Client: The target is a NifU family protein from Bacteroidota: MPTTLSDTAKREILERVERALDGIRPHLAADGGDVEVVDLTPEGLLKVRWLGNCQSCHMTAITMKAGIEQVILGKVPEVTAVEAVN

The starting minibinder is: PKFLVMLLSVLRRLAEIGSEEAFRIAELVYEVNREVVREFAGYPDDDPTILEFMRRVRRRVRRELGEDAGELILRIMLEIFRELN

Consultant: Every structure and binding outcome here comes from computation, not experiment.

Client: What does glutamate in place of the binder's Arg34 do?

Consultant: It ranks far worse. Arg34, on the second helix, forms a salt bridge with target Glu69, and the variant has no reliable placement. Swapping attraction for repulsion plausibly hurts in this starting design.

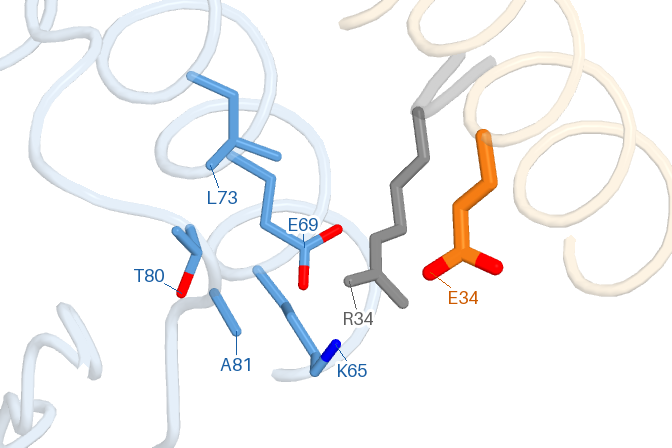
Glutamate in place of Arg34 near target Lys65 and Glu69, with the old side chain gray, the new one orange and target residues blue. Throughout, dashed lines are the polar contacts of just the one model drawn; some don't hold up in repeat predictions, and the text doesn't count them.

Client: And tyrosine in place of Phe3, on the first helix?

Consultant: A weaker binder is expected. Either ring rests against target Gln70, but the binder's Asn33 and Leu4 backbone lose their hydrogen bonds to that glutamine. The added hydroxyl may disturb the local fit.

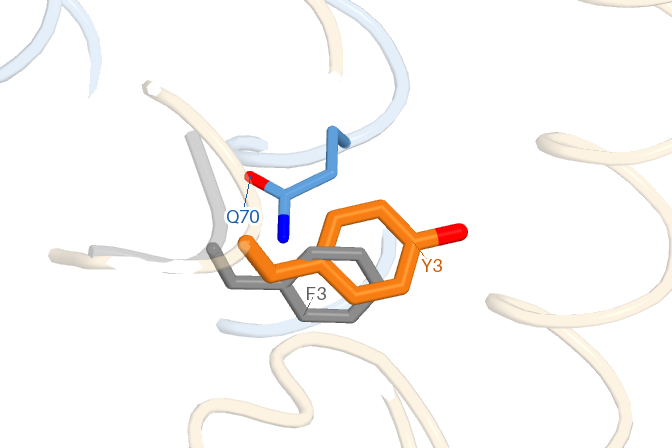
Tyrosine in place of Phe3, beside target Gln70.

Client: What about phenylalanine in place of Leu11, with glutamate in place of Arg34?

Consultant: The pair is predicted to be strongly deleterious. Binder Leu11 lies against target Thr63, but the variant cannot be positioned confidently. The glutamate did this alone, so we learn little about the phenylalanine.

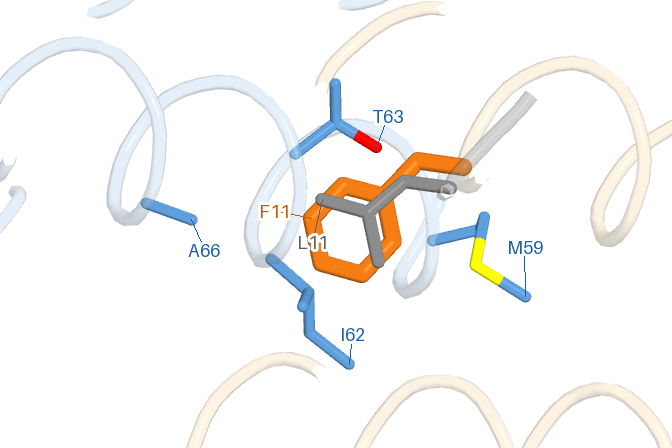
Phenylalanine in place of Leu11, near target Ile62, Thr63 and Ala66.

Client: Suppose phenylalanine in place of Leu11 comes with glutamate in place of Phe23 and arginine in place of Tyr43.

Consultant: That ranks better and becomes the running best. Binder Phe11 reaches beyond target Thr63 to Ile62 and Ala66. Binder Glu23 keeps target His58 but gives up Met59 and Ile62, while Arg43, in a loop, drops the tyrosine's packing and hydrogen bond with target Gln70.

Elsewhere, the binder's Tyr30 gains target Ile62 and its Ala41 gains Gly74, although the hydrogen bonds lost in round two disappear again. Broader packing may outweigh the losses, but no single substitution can take the credit.

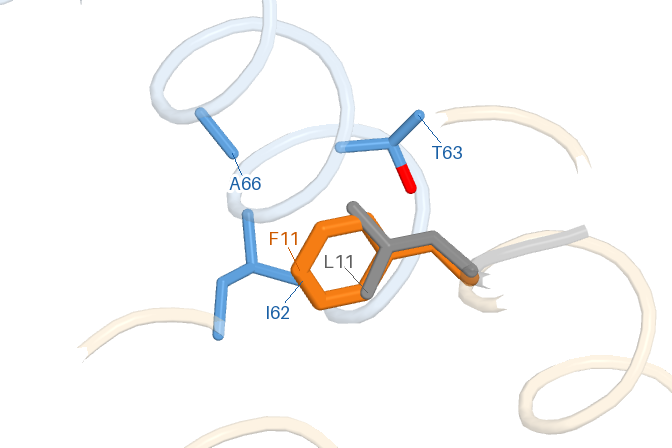
Phenylalanine in place of Leu11, with target Ile62, Thr63 and Ala66.

Client: From there, how do aspartate in place of Glu23 and lysine in place of Tyr30 fare?

Consultant: The design is much less likely to bind, by the model, and no dependable arrangement emerges. Binder Glu23 touched target His58, while Tyr30 covered target Ile62, Lys65, Ala66 and Glu69, hydrogen-bonding to the last. Losing that broad ring is a plausible cause, though the shorter aspartate may contribute.

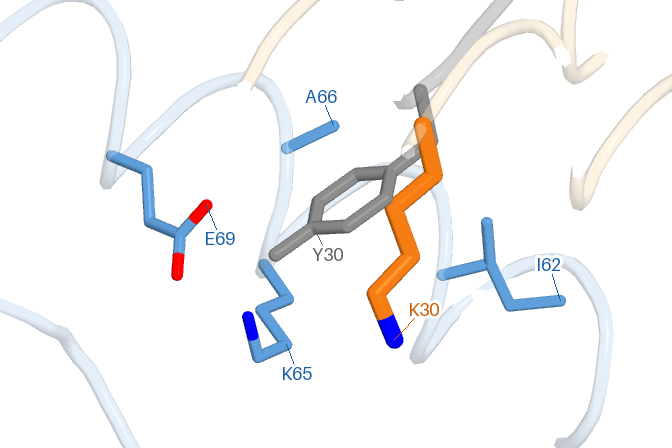
Lysine in place of Tyr30, near target Ile62, Lys65, Ala66 and Glu69.

Client: Take lysine in place of Leu7, serine in place of Leu14 and asparagine in place of Glu23.

Consultant: Together they are predicted to destabilize the complex greatly, leaving its geometry uncertain. Binder Leu7 sat against target Ala66 and Gln70, Leu14 only grazed target Met59, and Glu23 met target His58. Burying a charge at position 7 could be costly, but this round cannot separate the causes.

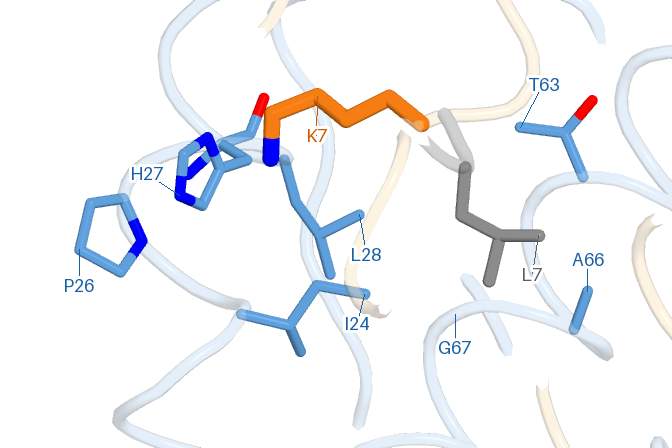
Lysine in place of Leu7, laid onto the earlier design's pose near target Thr63, Ala66 and Gly67.

Client: And isoleucine in place of Phe11?

Consultant: It ranks worse. Isoleucine keeps target Ile62 and Thr63 but misses Ala66, and binder Tyr30 loses Ile62. The larger, flat ring seems to fill this largely nonpolar patch better.

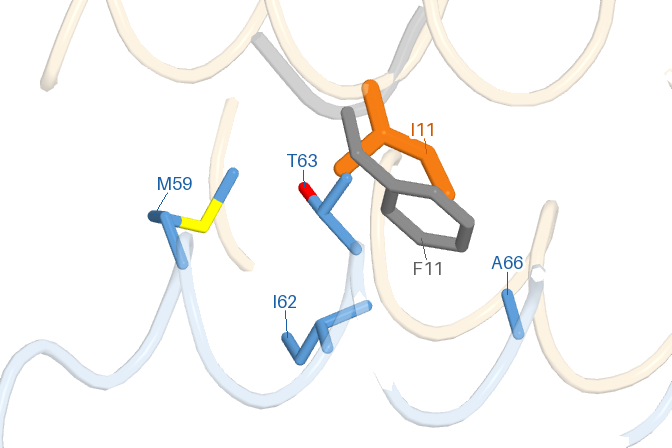
Isoleucine in place of Phe11, near target Ile62, Thr63 and Ala66.

Client: What happens with serine in place of Asn33?

Consultant: The substitution is predicted to be deleterious. Binder Asn33 hydrogen-bonds to the backbone of target Ala66. Serine instead makes a backbone hydrogen bond to target Gln70, which binder Leu4 stops touching. Serine is probably too short to do the amide's job.

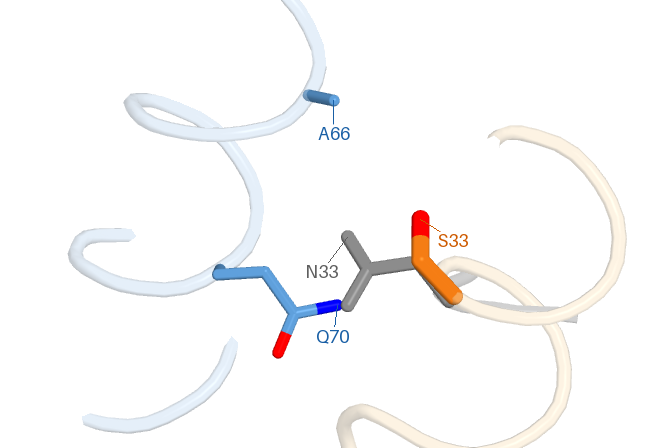
Serine in place of Asn33, with target Ala66 and Gln70.

Client: How about asparagine in place of Val5, lysine in place of Arg34 and alanine in place of Val37?

Consultant: Expect a weaker binder. Asn5 hydrogen-bonds to target His27, which valine hardly reached. However, Lys34 loses the salt bridge to target Glu69 while staying near the like-charged Lys65, and Ala37 gives up valine's packing on target Gln70 and Leu73. Those losses may outweigh the new bond.

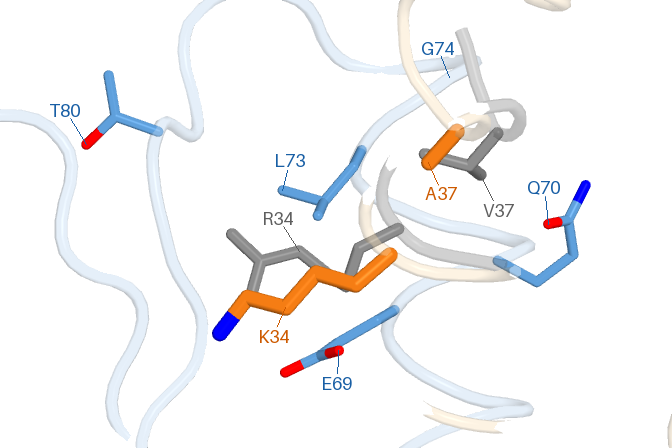
Alanine in place of Val37 and lysine in place of Arg34, near target Glu69, Gln70 and Leu73.

Client: What does phenylalanine in place of Leu8 do?

Consultant: It is predicted to be beneficial, and joins the running best. Leucine rested on target His27, whereas the ring also reaches Ile24, Leu28, Thr63 and Gly67. Binder Leu4 picks up His27 too. The ring appears to fill a hollow between target helices, where glycine's lack of a side chain leaves room.

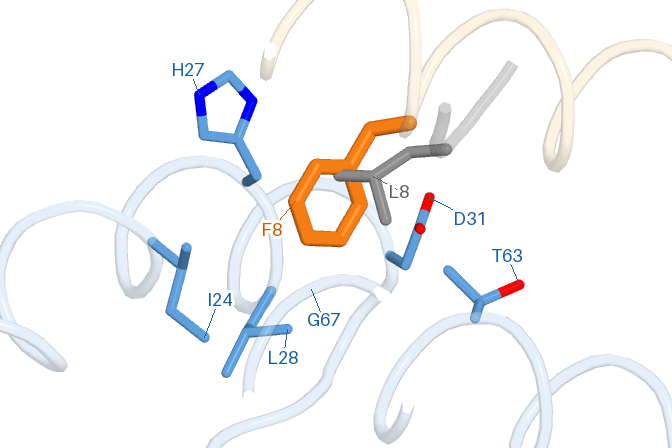
Phenylalanine in place of Leu8, among target Ile24, His27, Leu28, Thr63 and Gly67.

Client: And methionine in place of Leu4, with tyrosine in place of Glu23?

Consultant: This ranks far worse. Binder Met4 keeps target Gln70 and Val71 and adds Gly67, but leaves Ile24 and His27; binder Phe8 loses Ile24 as well. Binder Tyr23 touches both target His58 and Met59. Looser packing around Ile24 could explain the drop, though neither substitution is tested alone.

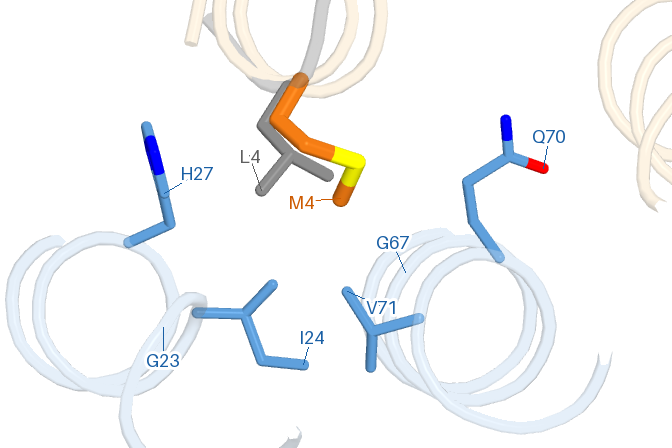
Methionine in place of Leu4, near target Ile24, His27, Gln70 and Val71.

Client: What about alanine in place of the binder's Leu28, with glutamate in place of Arg34?

Consultant: The pair is predicted to stabilize the complex, and both enter the running best. Binder position 28 has no lasting target contact either way. Glu34 escapes arginine's proximity to target Lys65 but trades the Glu69 salt bridge for a like-charge encounter. Binder Tyr30 switches its hydrogen bond from Glu69 to Lys65, and Asn33 regains its bond to target Gln70.

The contacts do not fully explain the reversal from rounds one and three. The glutamate's effect may depend on Ala28 or on the other substitutions now present.

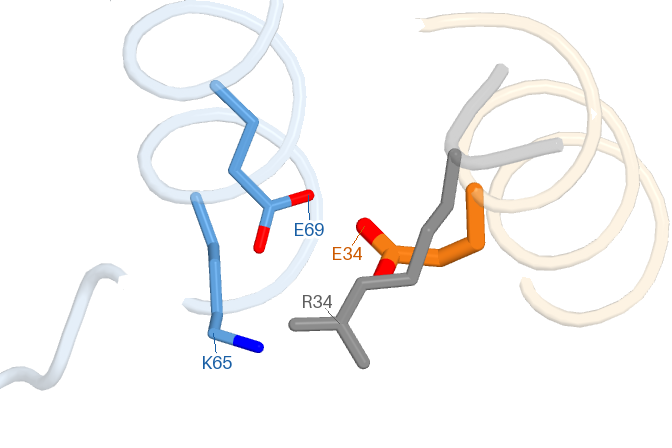
Glutamate in place of Arg34, with target Lys65 and Glu69.

Client: How does arginine in place of Val37 fare?

Consultant: By the model, binding becomes much less likely, with no trustworthy pose. Binder Val37 nestles against target Glu69, Gln70 and Leu73. A long, charged side chain probably fits poorly there, even with a glutamate nearby.

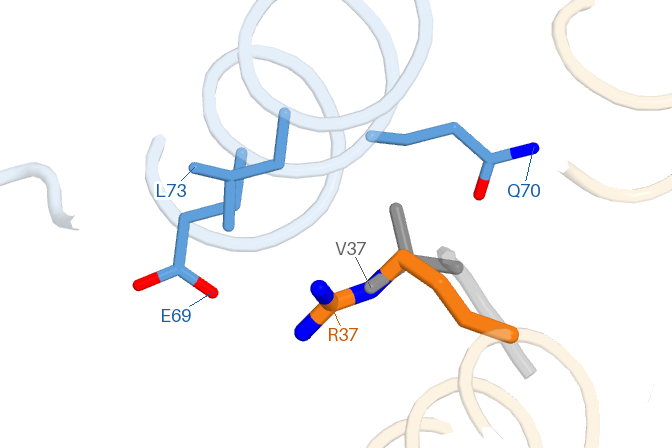
Arginine in place of Val37, near target Glu69, Gln70 and Leu73.

Client: Consider leucine in place of Phe3, tryptophan in place of Leu4 and tyrosine in place of Glu34.

Consultant: A far weaker binder is expected. Binder Leu3 still touches target Gln70. Tyr34 removes the like-charge pairing, lies against target Glu69 and Leu73, and hydrogen-bonds to the Thr80 backbone. Trp4 adds target His27, Leu28 and Gly67, with hydrogen bonds to Gly67 and Gln70.

Yet binder Phe8 loses target Ile24, His27 and Leu28. The tryptophan may be crowding it out of the hollow, so new contacts need not mean a better fit.

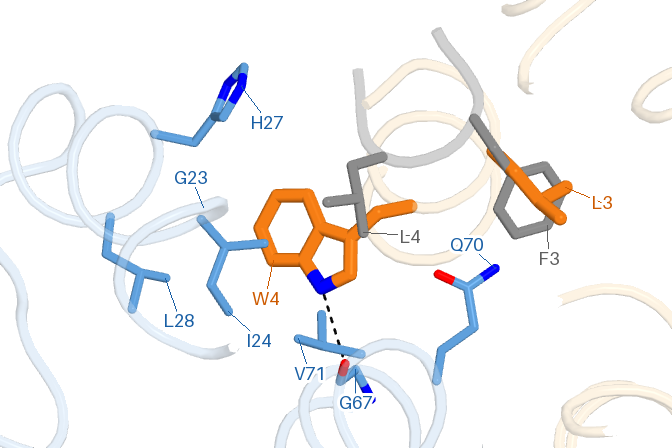
Tryptophan in place of Leu4 and leucine in place of Phe3, near target Ile24, His27, Leu28 and Gln70.

Client: And tyrosine in place of Phe8?

Consultant: It is predicted to be severely deleterious, and the binder finds no convincing position. Phenylalanine is enclosed by target Ile24, His27, Leu28, Thr63 and Gly67, where an added hydroxyl probably lacks room or a hydrogen-bonding partner.

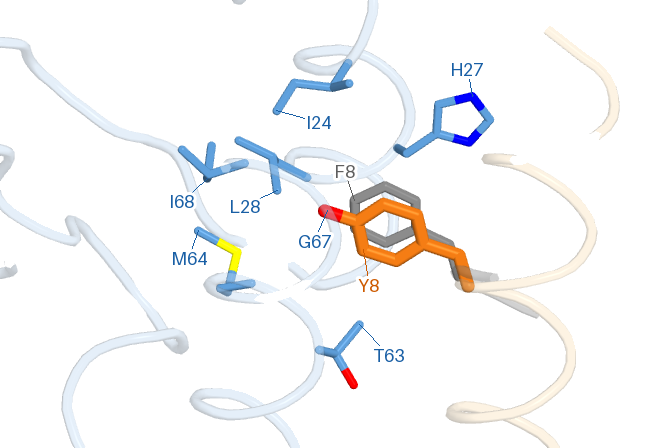
Tyrosine in place of Phe8, among target Ile24, His27, Leu28, Thr63 and Gly67.

Client: What of methionine in place of Phe8, leucine in place of Glu23 and lysine in place of Arg38?

Consultant: The combination ranks worse. Binder Met8 retains only target Ile24 and Thr63, while Leu23 adds target Met59 to His58. Lys38 loses arginine's packing on target Leu73 and its hydrogen bond to the Thr80 backbone. Either loss could be responsible.

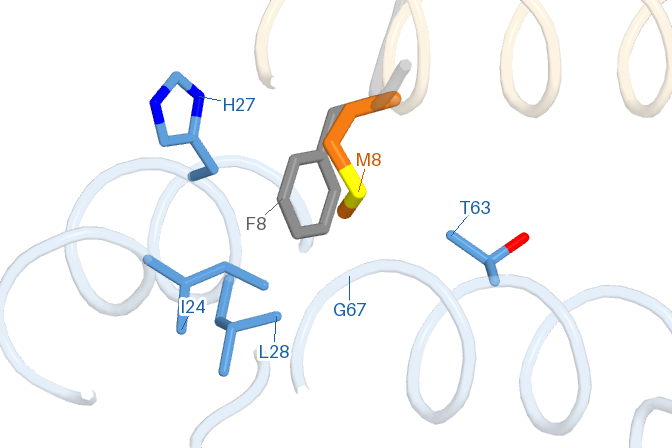
Methionine in place of Phe8, near target Ile24, His27, Leu28, Thr63 and Gly67.

Client: Which design is best overall?

Consultant: The one from round twelve, carrying Phe8, Phe11, Glu23, Ala28, Glu34 and Arg43. It ranks far better than the start, and its interface is predicted with confidence: PKFLVMLFSVFRRLAEIGSEEAERIAEAVYEVNEEVVREFAGRPDDDPTILEFMRRVRRRVRRELGEDAGELILRIMLEIFRELN

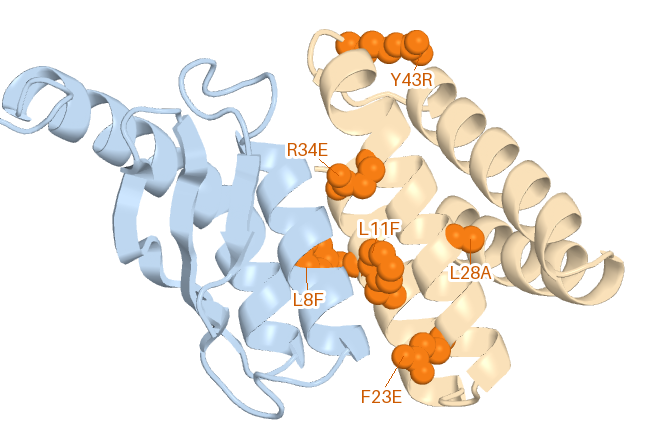
The whole final complex, with the target pale blue, the binder pale orange and side chains that differ from the start as orange spheres.

Client: So what does this target want from a binder?

Consultant: The predictions favor a hydrophobic first helix, with Phe8 between target Ile24, Leu28 and Gly67, and Phe11 over target Ile62, Thr63 and Ala66. The binder's Phe3, Leu4 and Leu7 flank them at target Gln70, and its Arg12 pairs with target Asp31, a salt bridge no round tests.

On the second helix, they favor Asn33 for hydrogen bonds to target Ala66 and Gln70, and compact, nonpolar Val37 against target Leu73. Binder Tyr30 across target Ile62 and Lys65, and Arg38 reaching the target's Thr80 backbone, also look worth keeping, though they change only alongside other substitutions. The preferred charge at binder position 34 appears to depend on context.

They disfavor hydroxyls on the rings at binder positions 3 and 8, smaller side chains at 11 and 33, and arginine at 37. More tentatively, they argue against lysine at 7 or 30, and against bulk at 4 that competes with Phe8.